# Designing a minibinder for a DUF86 domain-containing protein

A surface that mixes greasy and polar groups poses a chemical problem: a binder has to cover the hydrocarbon without stripping water from polar atoms and leaving them unpaired. The largely helical site on this target, a DUF86 domain-containing protein from Cyanophyceae, was such a surface, with aromatic and aliphatic side chains set among glutamines, serines and charged residues.

Target sequence: MKRDPRAFLSDVIEAGHAIQKAVDCISVDDYCKSRLIRSSVEREFTIIGEALSQLSRRDLDLFIQIDQAPQIISFRNKLTHDYVAINDQLVWGVIQGSLPALLAQCTQLLIELNGA

Starting minibinder, 85 residues: GEGERRARRAFLEFMYEWNKKQIPYNKRRIAATKKDIKRTKKSGLSGAEKKQRVKELRQKIRALRILIRASHKAKRDAARQEKEL

In silico complex, binder last:
Amino acid sequence: MKRDPRAFLSDVIEAGHAIQKAVDCISVDDYCKSRLIRSSVEREFTIIGEALSQLSRRDLDLFIQIDQAPQIISFRNKLTHDYVAINDQLVWGVIQGSLPALLAQCTQLLIELNGA
Amino acid sequence: GEGERRARRAFLEFMYEWNKKQIPYNKRRIAATKKDIKRTKKSGLSGAEKKQRVKELRQKIRALRILIRASHKAKRDAARQEKEL
């Protein structure tokens, strides 16, 4: 039975917005000093990575339309396997460098799927 | 400032290294999928079942080729952007 890909896209969008709210109006230095913010962001990236991983297994044609998705999955794997040596600078870099485009692409795909 | 630049460099280096590794990985997945097509054609499945399965496997190969092209572009883009830092 094929699962609805909209559920995975929604999970990504919701978690990504939570990250953006968590880091709104702070600097990378503020981020690095706050264990609570870092832990929350890392948790949300785990949710994103799992949703994208599920999408890649269930709907490869849709997955390839999300330019940043493969890299985010790999980044999430580093968080779960290398947590003792988490690079907070890398996490901040992903927030700034990948997250906006990821959310825009997932939002657009969800709109297209809902309008079909 | 300097904290933001370090974060962007870390991100670009991650993007470069990961995409460099993905190219041969996805090429191996294509080779494995081609073997699956060959096994499907030799299987005891009905003709209709073979046709549908081969169609699905060929769709997978097309998607993997798209991922390989995207990795080449992302690797080049990351390298270029890092030089501009």
């Amino acid at each position: 039975m094929k699962r609805d890909p909209r559920a995975f896209l929604s999970d990504v969008i919701e978690a990504g917005h939570a990250i953006q709210k968590a880091v709104d109006c702070i600097s990378v230095d503020d981020y690095c000093k706050s264990r609570l913010i870092r832990s929350s962001v890392e948790r949300e990236f785990t949710i994103i990575g799992e949703a994208l991983s599920q999408l890649s297994r269930r709907d490869l044609d849709l997955f390839i339309q999300i330019d940043q998705a493969p890299q985010i999955i790999s980044f999430r794997n580093k968080l779960t396997h290398d947590y003792v040596a988490i690079n907070d600078q890398l996490v901040w870099g992903v927030i700034q460098g990948s997250l906006p485009a990821l959310l825009a692409q997932c939002t657009q795909l969800l709109i297209e799927l809902n309008g079909a | 400032g300097e904290g933001e630049r370090r974060a962007r460099r870390a991100f670009l280096e991650f993007m470069y290294e990961w995409n460099k590794k993905q190219i041969p990985y996805n090429k191996r997945r294509i080779a494995a999928t081609k073997k699956d097509i060959k096994r499907t054609k030799k299987s005891g499945l009905s003709g209709a079942e073979k046709k549908q399965r081969v169609k699905e496997l060929r769709q997978k190969i097309r998607a993997l080729r798209i991922l390989i092209r995207a990795s080449h572009k992302a690797k080049r883009d990351a390298a270029r952007q890092e030089k501009e830092l």

All structures and binding effects described here were predicted by computation, and none was measured. Each round made one or two changes to the baseline, meaning the best design up to that point.

## Round 1: G3Q and A7P

The changes G3Q and A7P, early in the binder's first helix, scored far below the baseline. Binder A7 had rested against target Q89 and W92, with a backbone hydrogen bond to Q89, while G3 had only grazed target V28 and Q89. The variant could not be placed reliably on the target. Proline lacks a backbone NH and tends to disrupt helices, which made it the likelier cause, although it was not tested alone.

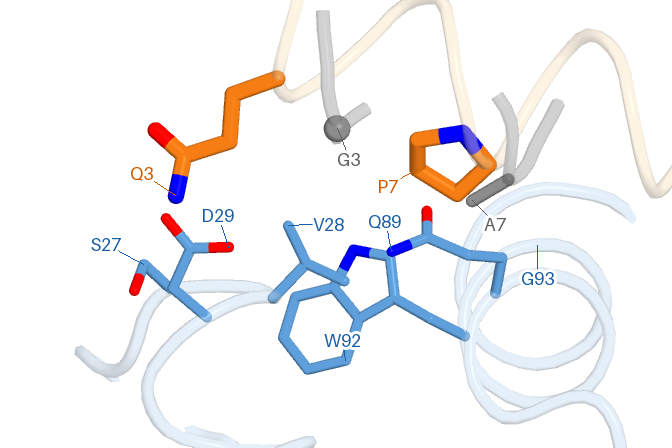
G3Q and A7P near target V28, Q89 and W92, with old side chains in gray, new ones in orange and target residues in blue. Dashes in these pictures mark polar contacts in a single prediction; a bond that most other predictions lack is treated as absent in the text.

## Round 2: E4V and K60R

Pairing E4V in the first helix with K60R in the second gave a score far below the baseline. Binder E4 had lain against target V28 and W92 and hydrogen-bonded to the tryptophan. Valine, shorter and unable to accept a side-chain hydrogen bond, merely brushed V28. Binder position 60 hardly met target L60 as either lysine or arginine, so the loss probably arose at position 4. A new contact between binder A10 and target Q89 did not compensate.

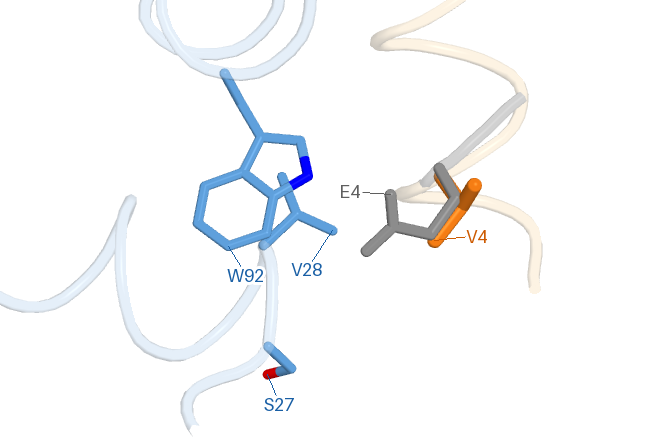
E4V beside target S27, V28 and W92.

## Round 3: A7L and M15L

With A7L and M15L, the design scored far below the baseline. No dependable bound arrangement emerged. Leucine suits a helix, but it may have been too bulky where binder A7 had met target Q89 and W92. Replacing binder M15, which had leaned on target Q71, could also have contributed.

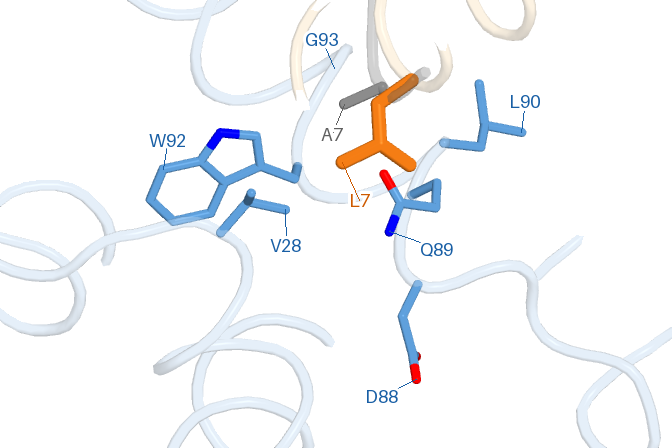
A7L laid onto the baseline pose, near target V28, Q89, W92 and G93.

## Round 4: E4Q and A7G

E4Q and A7G together scored far below the baseline. The binder's position became uncertain, so its earlier contacts with target V28, Q89 and W92 could not be traced. Glutamine kept the length of E4 but removed its charge, while glycine removed the methyl group of A7 and probably loosened the helix. Either change could have been responsible.

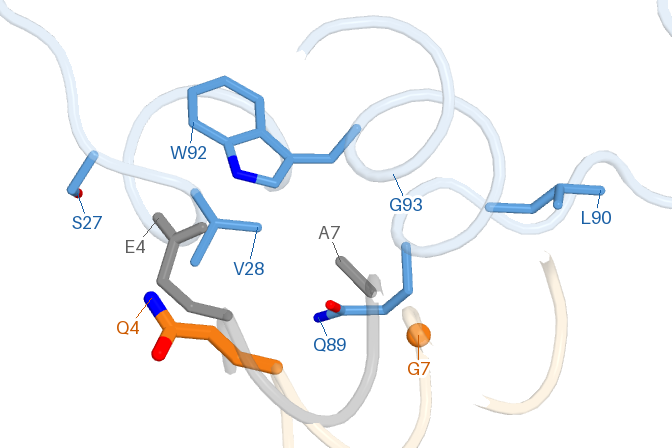
E4Q and A7G alongside target V28, Q89 and W92.

## Round 5: M15H

The single change M15H, in the first helix, scored below the baseline. Histidine kept methionine's contact with target Q71 and added a hydrogen bond to it, so the contacts alone did not explain the drop. One possibility was that the bond failed to repay the cost of removing water from a polar ring.

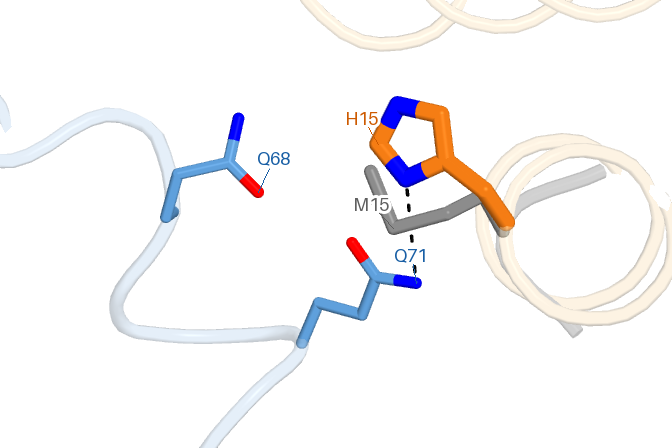
M15H with target Q68 and Q71.

## Round 6: F11N

F11N put the score far below the baseline. The binder's phenylalanine had covered target G93, V94, G97 and S98, and with asparagine no trustworthy complex was predicted. Glycines a turn apart leave a flat patch on a helix, well suited to a broad ring. A short polar amide presumably covered too little of it.

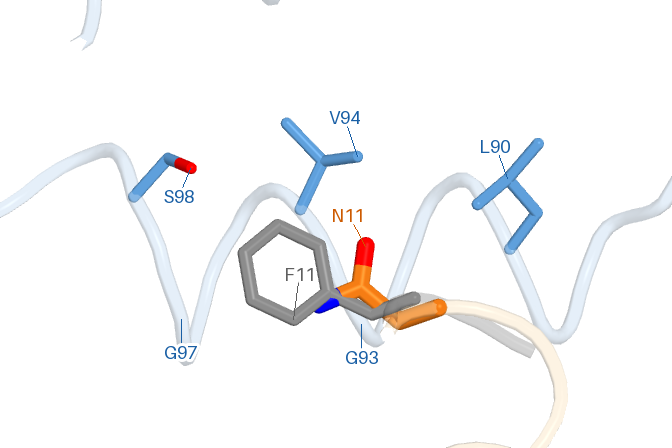
F11N superimposed on the baseline pose, facing target G93, V94, G97 and S98.

## Round 7: F14V and A74L

A variant carrying F14V and A74L, one in each helix, scored far below the baseline. Binder F14 had nestled among target Q71, S74, F75, K78 and L90, whereas binder A74 had scarcely reached Q71. The variant had no well-defined placement. Valine probably left much of the ring's space empty, though crowding by the new leucine could not be excluded.

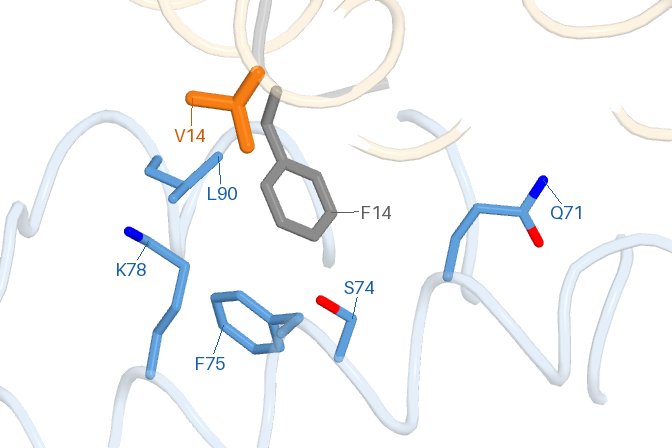
F14V laid onto the baseline pose, among target Q71, S74, F75, K78 and L90.

## Round 8: M15N

On its own, M15N scored below the baseline. The shorter asparagine only skimmed target Q71, although binder A10 gained a contact with target Q89. Together with the histidine result, this suggested that position 15 benefited from a flexible nonpolar chain, even opposite a polar partner.

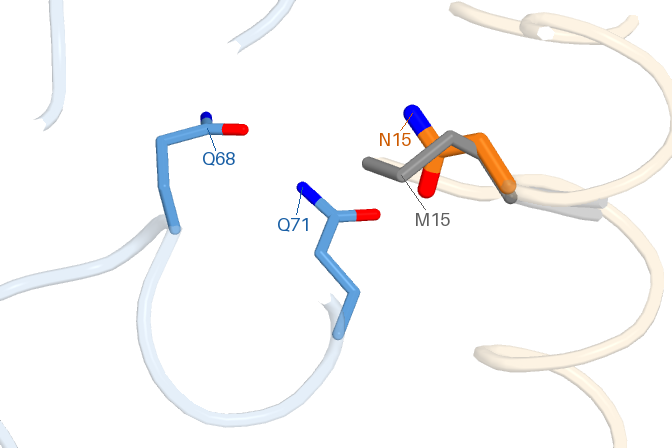
M15N next to target Q68 and Q71.

## Round 9: A7T and F11S

The score for A7T with F11S fell far below the baseline. The prediction settled on no reliable binding mode. Threonine introduced a branched side chain, less favorable in helices, where alanine had met target Q89 and W92. Serine removed the ring that had covered target G93 and G97. Both were plausible causes.

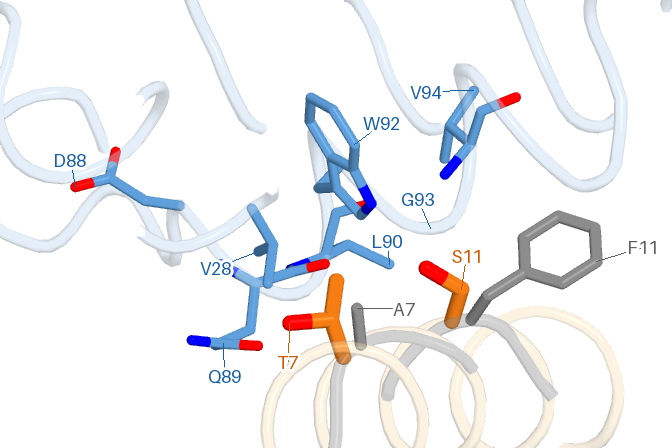
A7T and F11S overlaid on the baseline pose, near target Q89, W92, G93 and V94.

## Round 10: A7Y

A7Y, made alone, scored far below the baseline. Alanine's close fit against target Q89 and W92 gave way to a complex too uncertain to interpret. Here the effect belonged to position 7 alone, and the simplest inference was that the helix approached the target too closely to admit a ring.

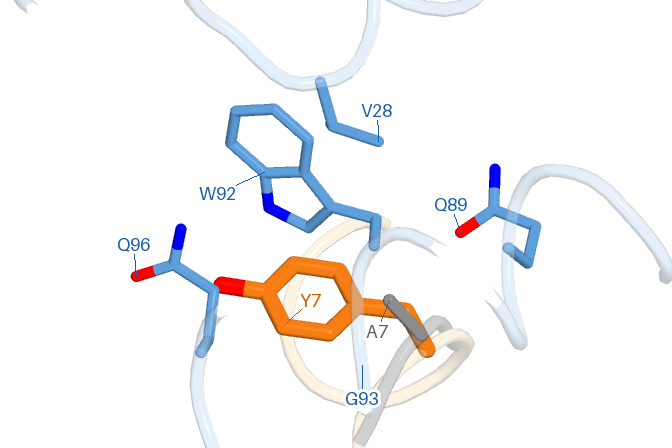
A7Y with target V28, Q89, W92, G93 and Q96.

## Round 11: A70K

A70K, in the second helix, scored above the baseline. Alanine had made no consistent contact with the target. Lysine reached across to form a salt bridge with target D67, in a loop, and a hydrogen bond to the backbone of target I64. Its length and positive charge apparently let it engage oxygen atoms that alanine could not. A70K was carried forward into the new baseline.

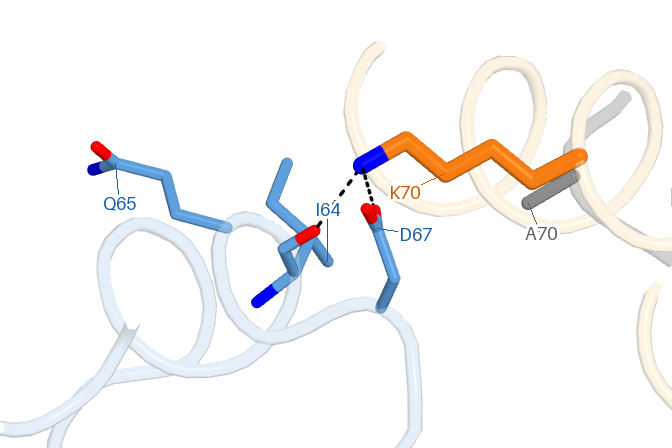
A70K beside target I64, Q65 and D67.

## Round 12: M15N and N19K

Combined, M15N and N19K scored below the new baseline. Binder N15 replaced methionine's packing against target Q71 with a hydrogen bond, while K19 lost the hydrogen bond that N19 had made to the same glutamine. M15N had already been unfavorable alone, so the share due to N19K remained unclear.

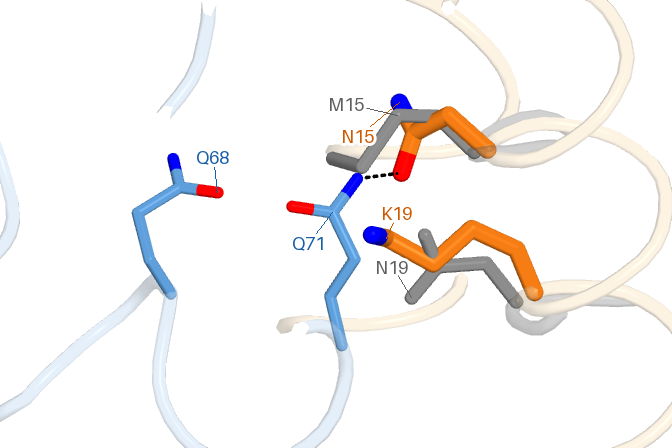
M15N and N19K around target Q68 and Q71.

## Round 13: A7R and A63L

A7R with A63L scored far below the baseline. Binder A7 had fitted against target Q89 and W92, and binder A63 against target L60 and I64. With both enlarged, no credible placement was found. Crowding at position 7 would have matched the tyrosine result, but the tolerance of position 63 was left unresolved.

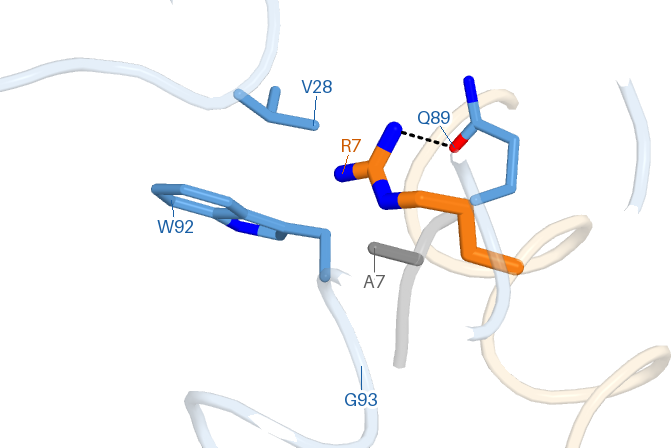
A7R near target V28, Q89, W92 and G93.

## Round 14: N19D and K60A

The design with N19D and K60A scored below the baseline. Aspartate preserved the hydrogen bond to target Q71, and shortening binder K60 removed only a marginal contact with target L60. These small differences did not account for the result. Both changes made the binder less positive, which may have mattered.

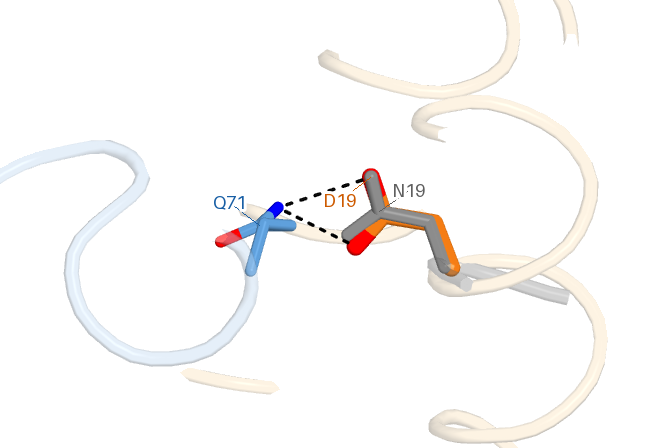
N19D opposite target Q71.

## Round 15: A10R

After the first-helix change A10R, the score was below the baseline. Arginine retained alanine's contact with target L90 and also reached N87 in a target loop. The contacts offered no clear explanation, although confining a long, charged side chain might have cost more than the extra packing returned.

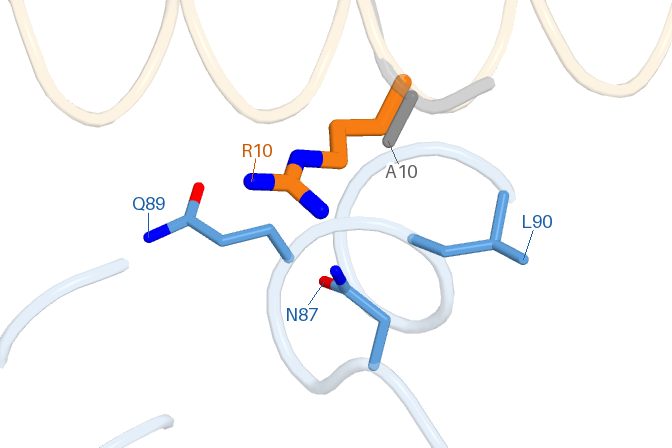
A10R with target N87, Q89 and L90.

## Round 16: I66M and K70N

Two changes in the second helix, I66M and K70N, scored below the baseline. Methionine lost the packing that binder I66 had made against target I64. Asparagine, short and neutral, gave up lysine's salt bridge to target D67 and its hydrogen bond to the I64 backbone. This agreed with round 11, but either loss could have lowered the score.

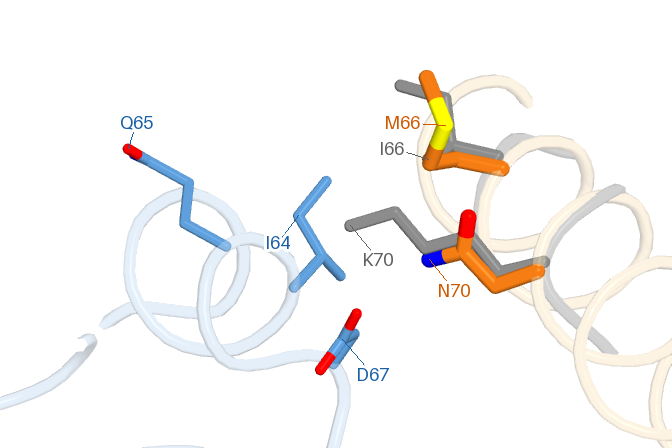
I66M and K70N facing target I64, Q65 and D67.

## Round 17: W18D and E82L

W18D in the first helix and E82L late in the second scored far above the baseline. Binder W18 had lain across target P70, Q71 and S74. Aspartate stayed against Q71 and hydrogen-bonded to both Q71 and S74. Its neighbors also gained contacts: binder M15 with target Q68, binder N19 through packing against Q71, and binder Q22 through a hydrogen bond to S74.

A compact acceptor may have suited these amide and hydroxyl groups while letting the helix settle closer. Binder position 82 made no lasting target contact before or after, so W18D was the likelier contributor, though it was never isolated. Both changes were carried forward.

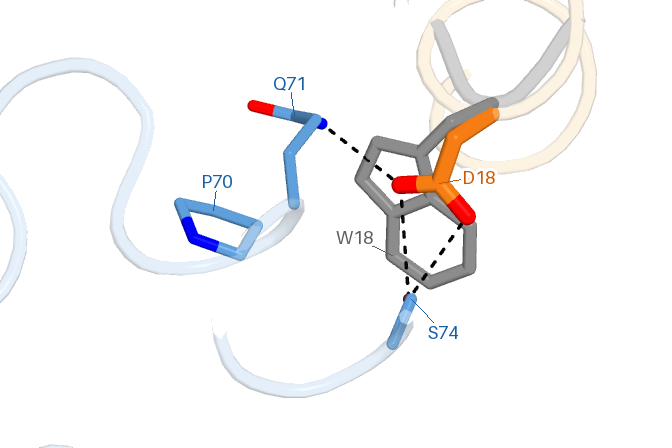
W18D beside target P70, Q71 and S74.

## Round 18: F14S and L64A

Against the updated baseline, F14S with L64A scored far below. Of the target residues that had surrounded binder F14, serine touched only L90, and binder A64 lost leucine's contact with target L60. Binder D18 gained a salt bridge with target K78 but let go of Q71, and binder M15 lost target Q68. As in round 7, removing the ring was a likely cause, confounded by a second change.

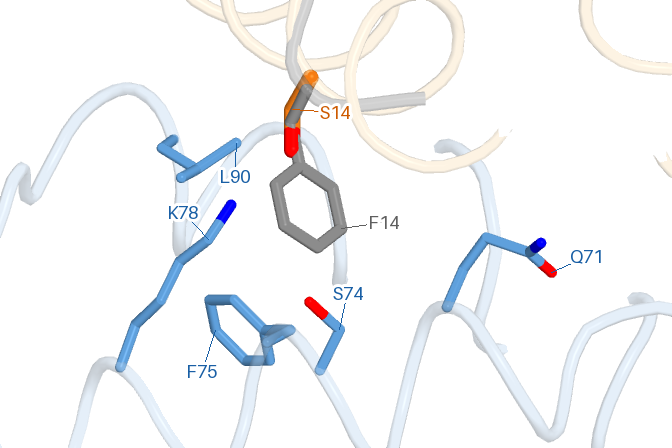
F14S among target Q71, S74, F75, K78 and L90.

## Round 19: F11E and D18E

F11E and D18E yielded a score below the baseline. Binder E11 still lay along target G93, V94 and G97 and formed hydrogen bonds to S98, including its backbone. Glutamate's longer chain may have covered this patch better than asparagine had, although the baselines differed.

Binder E18 kept the hydrogen bond to target S74 but lost that to Q71. Nearby, binder Q22 traded its bond to S74 for contact with target P70, and target Q68 lost its contact with binder M15 while gaining a hydrogen bond to N19. The two changes' effects could not be separated.

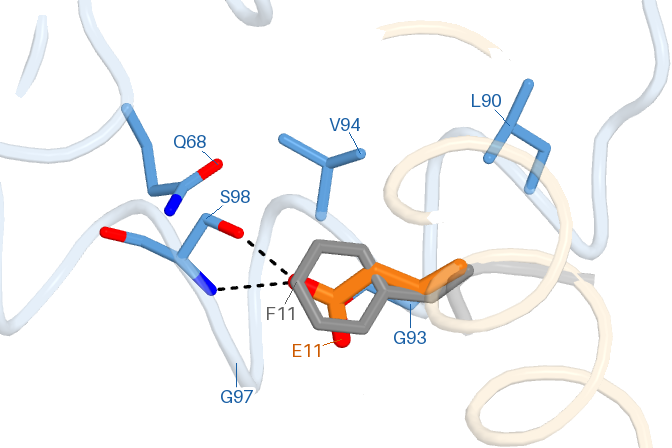
F11E over target G93, V94, G97 and S98.

## The resulting design

The best design was that of round 17, which carried W18D, A70K and E82L and scored far above the starting sequence. Its interface was predicted with confidence, but whether it really binds remained unknown.

Final sequence: GEGERRARRAFLEFMYEDNKKQIPYNKRRIAATKKDIKRTKKSGLSGAEKKQRVKELRQKIRALRILIRKSHKAKRDAARQLKEL

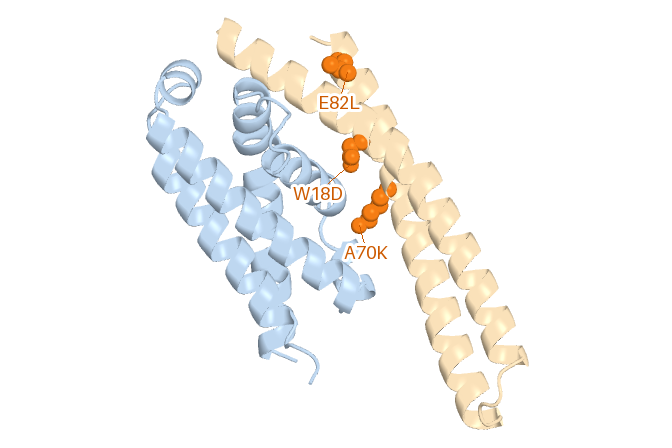
The whole final complex, with the target in pale blue, the binder in pale orange and side chains that differ from the start as orange spheres.

## What this target wants from a binder

Along the binder's first helix, the predictions favored glutamate at position 4 to hydrogen-bond with target W92, and alanines at 7 and 10 against target Q89, W92 and L90. They favored aromatic rings at 11, over the target's G93 and G97 patch, and at 14, beside target F75 and L90. Around target Q68, Q71 and S74, the preferred binder residues were a flexible nonpolar M15 and the hydrogen-bonding D18, N19 and Q22.

On the second helix, the favored design covered target L60 and I64 with nonpolar A63, L64, I66 and L67, while binder Q59 hydrogen-bonded to target D61. A long, positive side chain at binder position 70, reaching target D67, improved predicted binding on its own.

The predictions argued against replacing binder A7, removing the rings at 11 and 14, placing arginine at 10, or making position 15 polar, although the evidence for position 14 and much of that for position 7 came from paired changes. An added hydrogen bond or salt bridge did not ensure stronger predicted binding, especially when close nonpolar packing was lost along with it.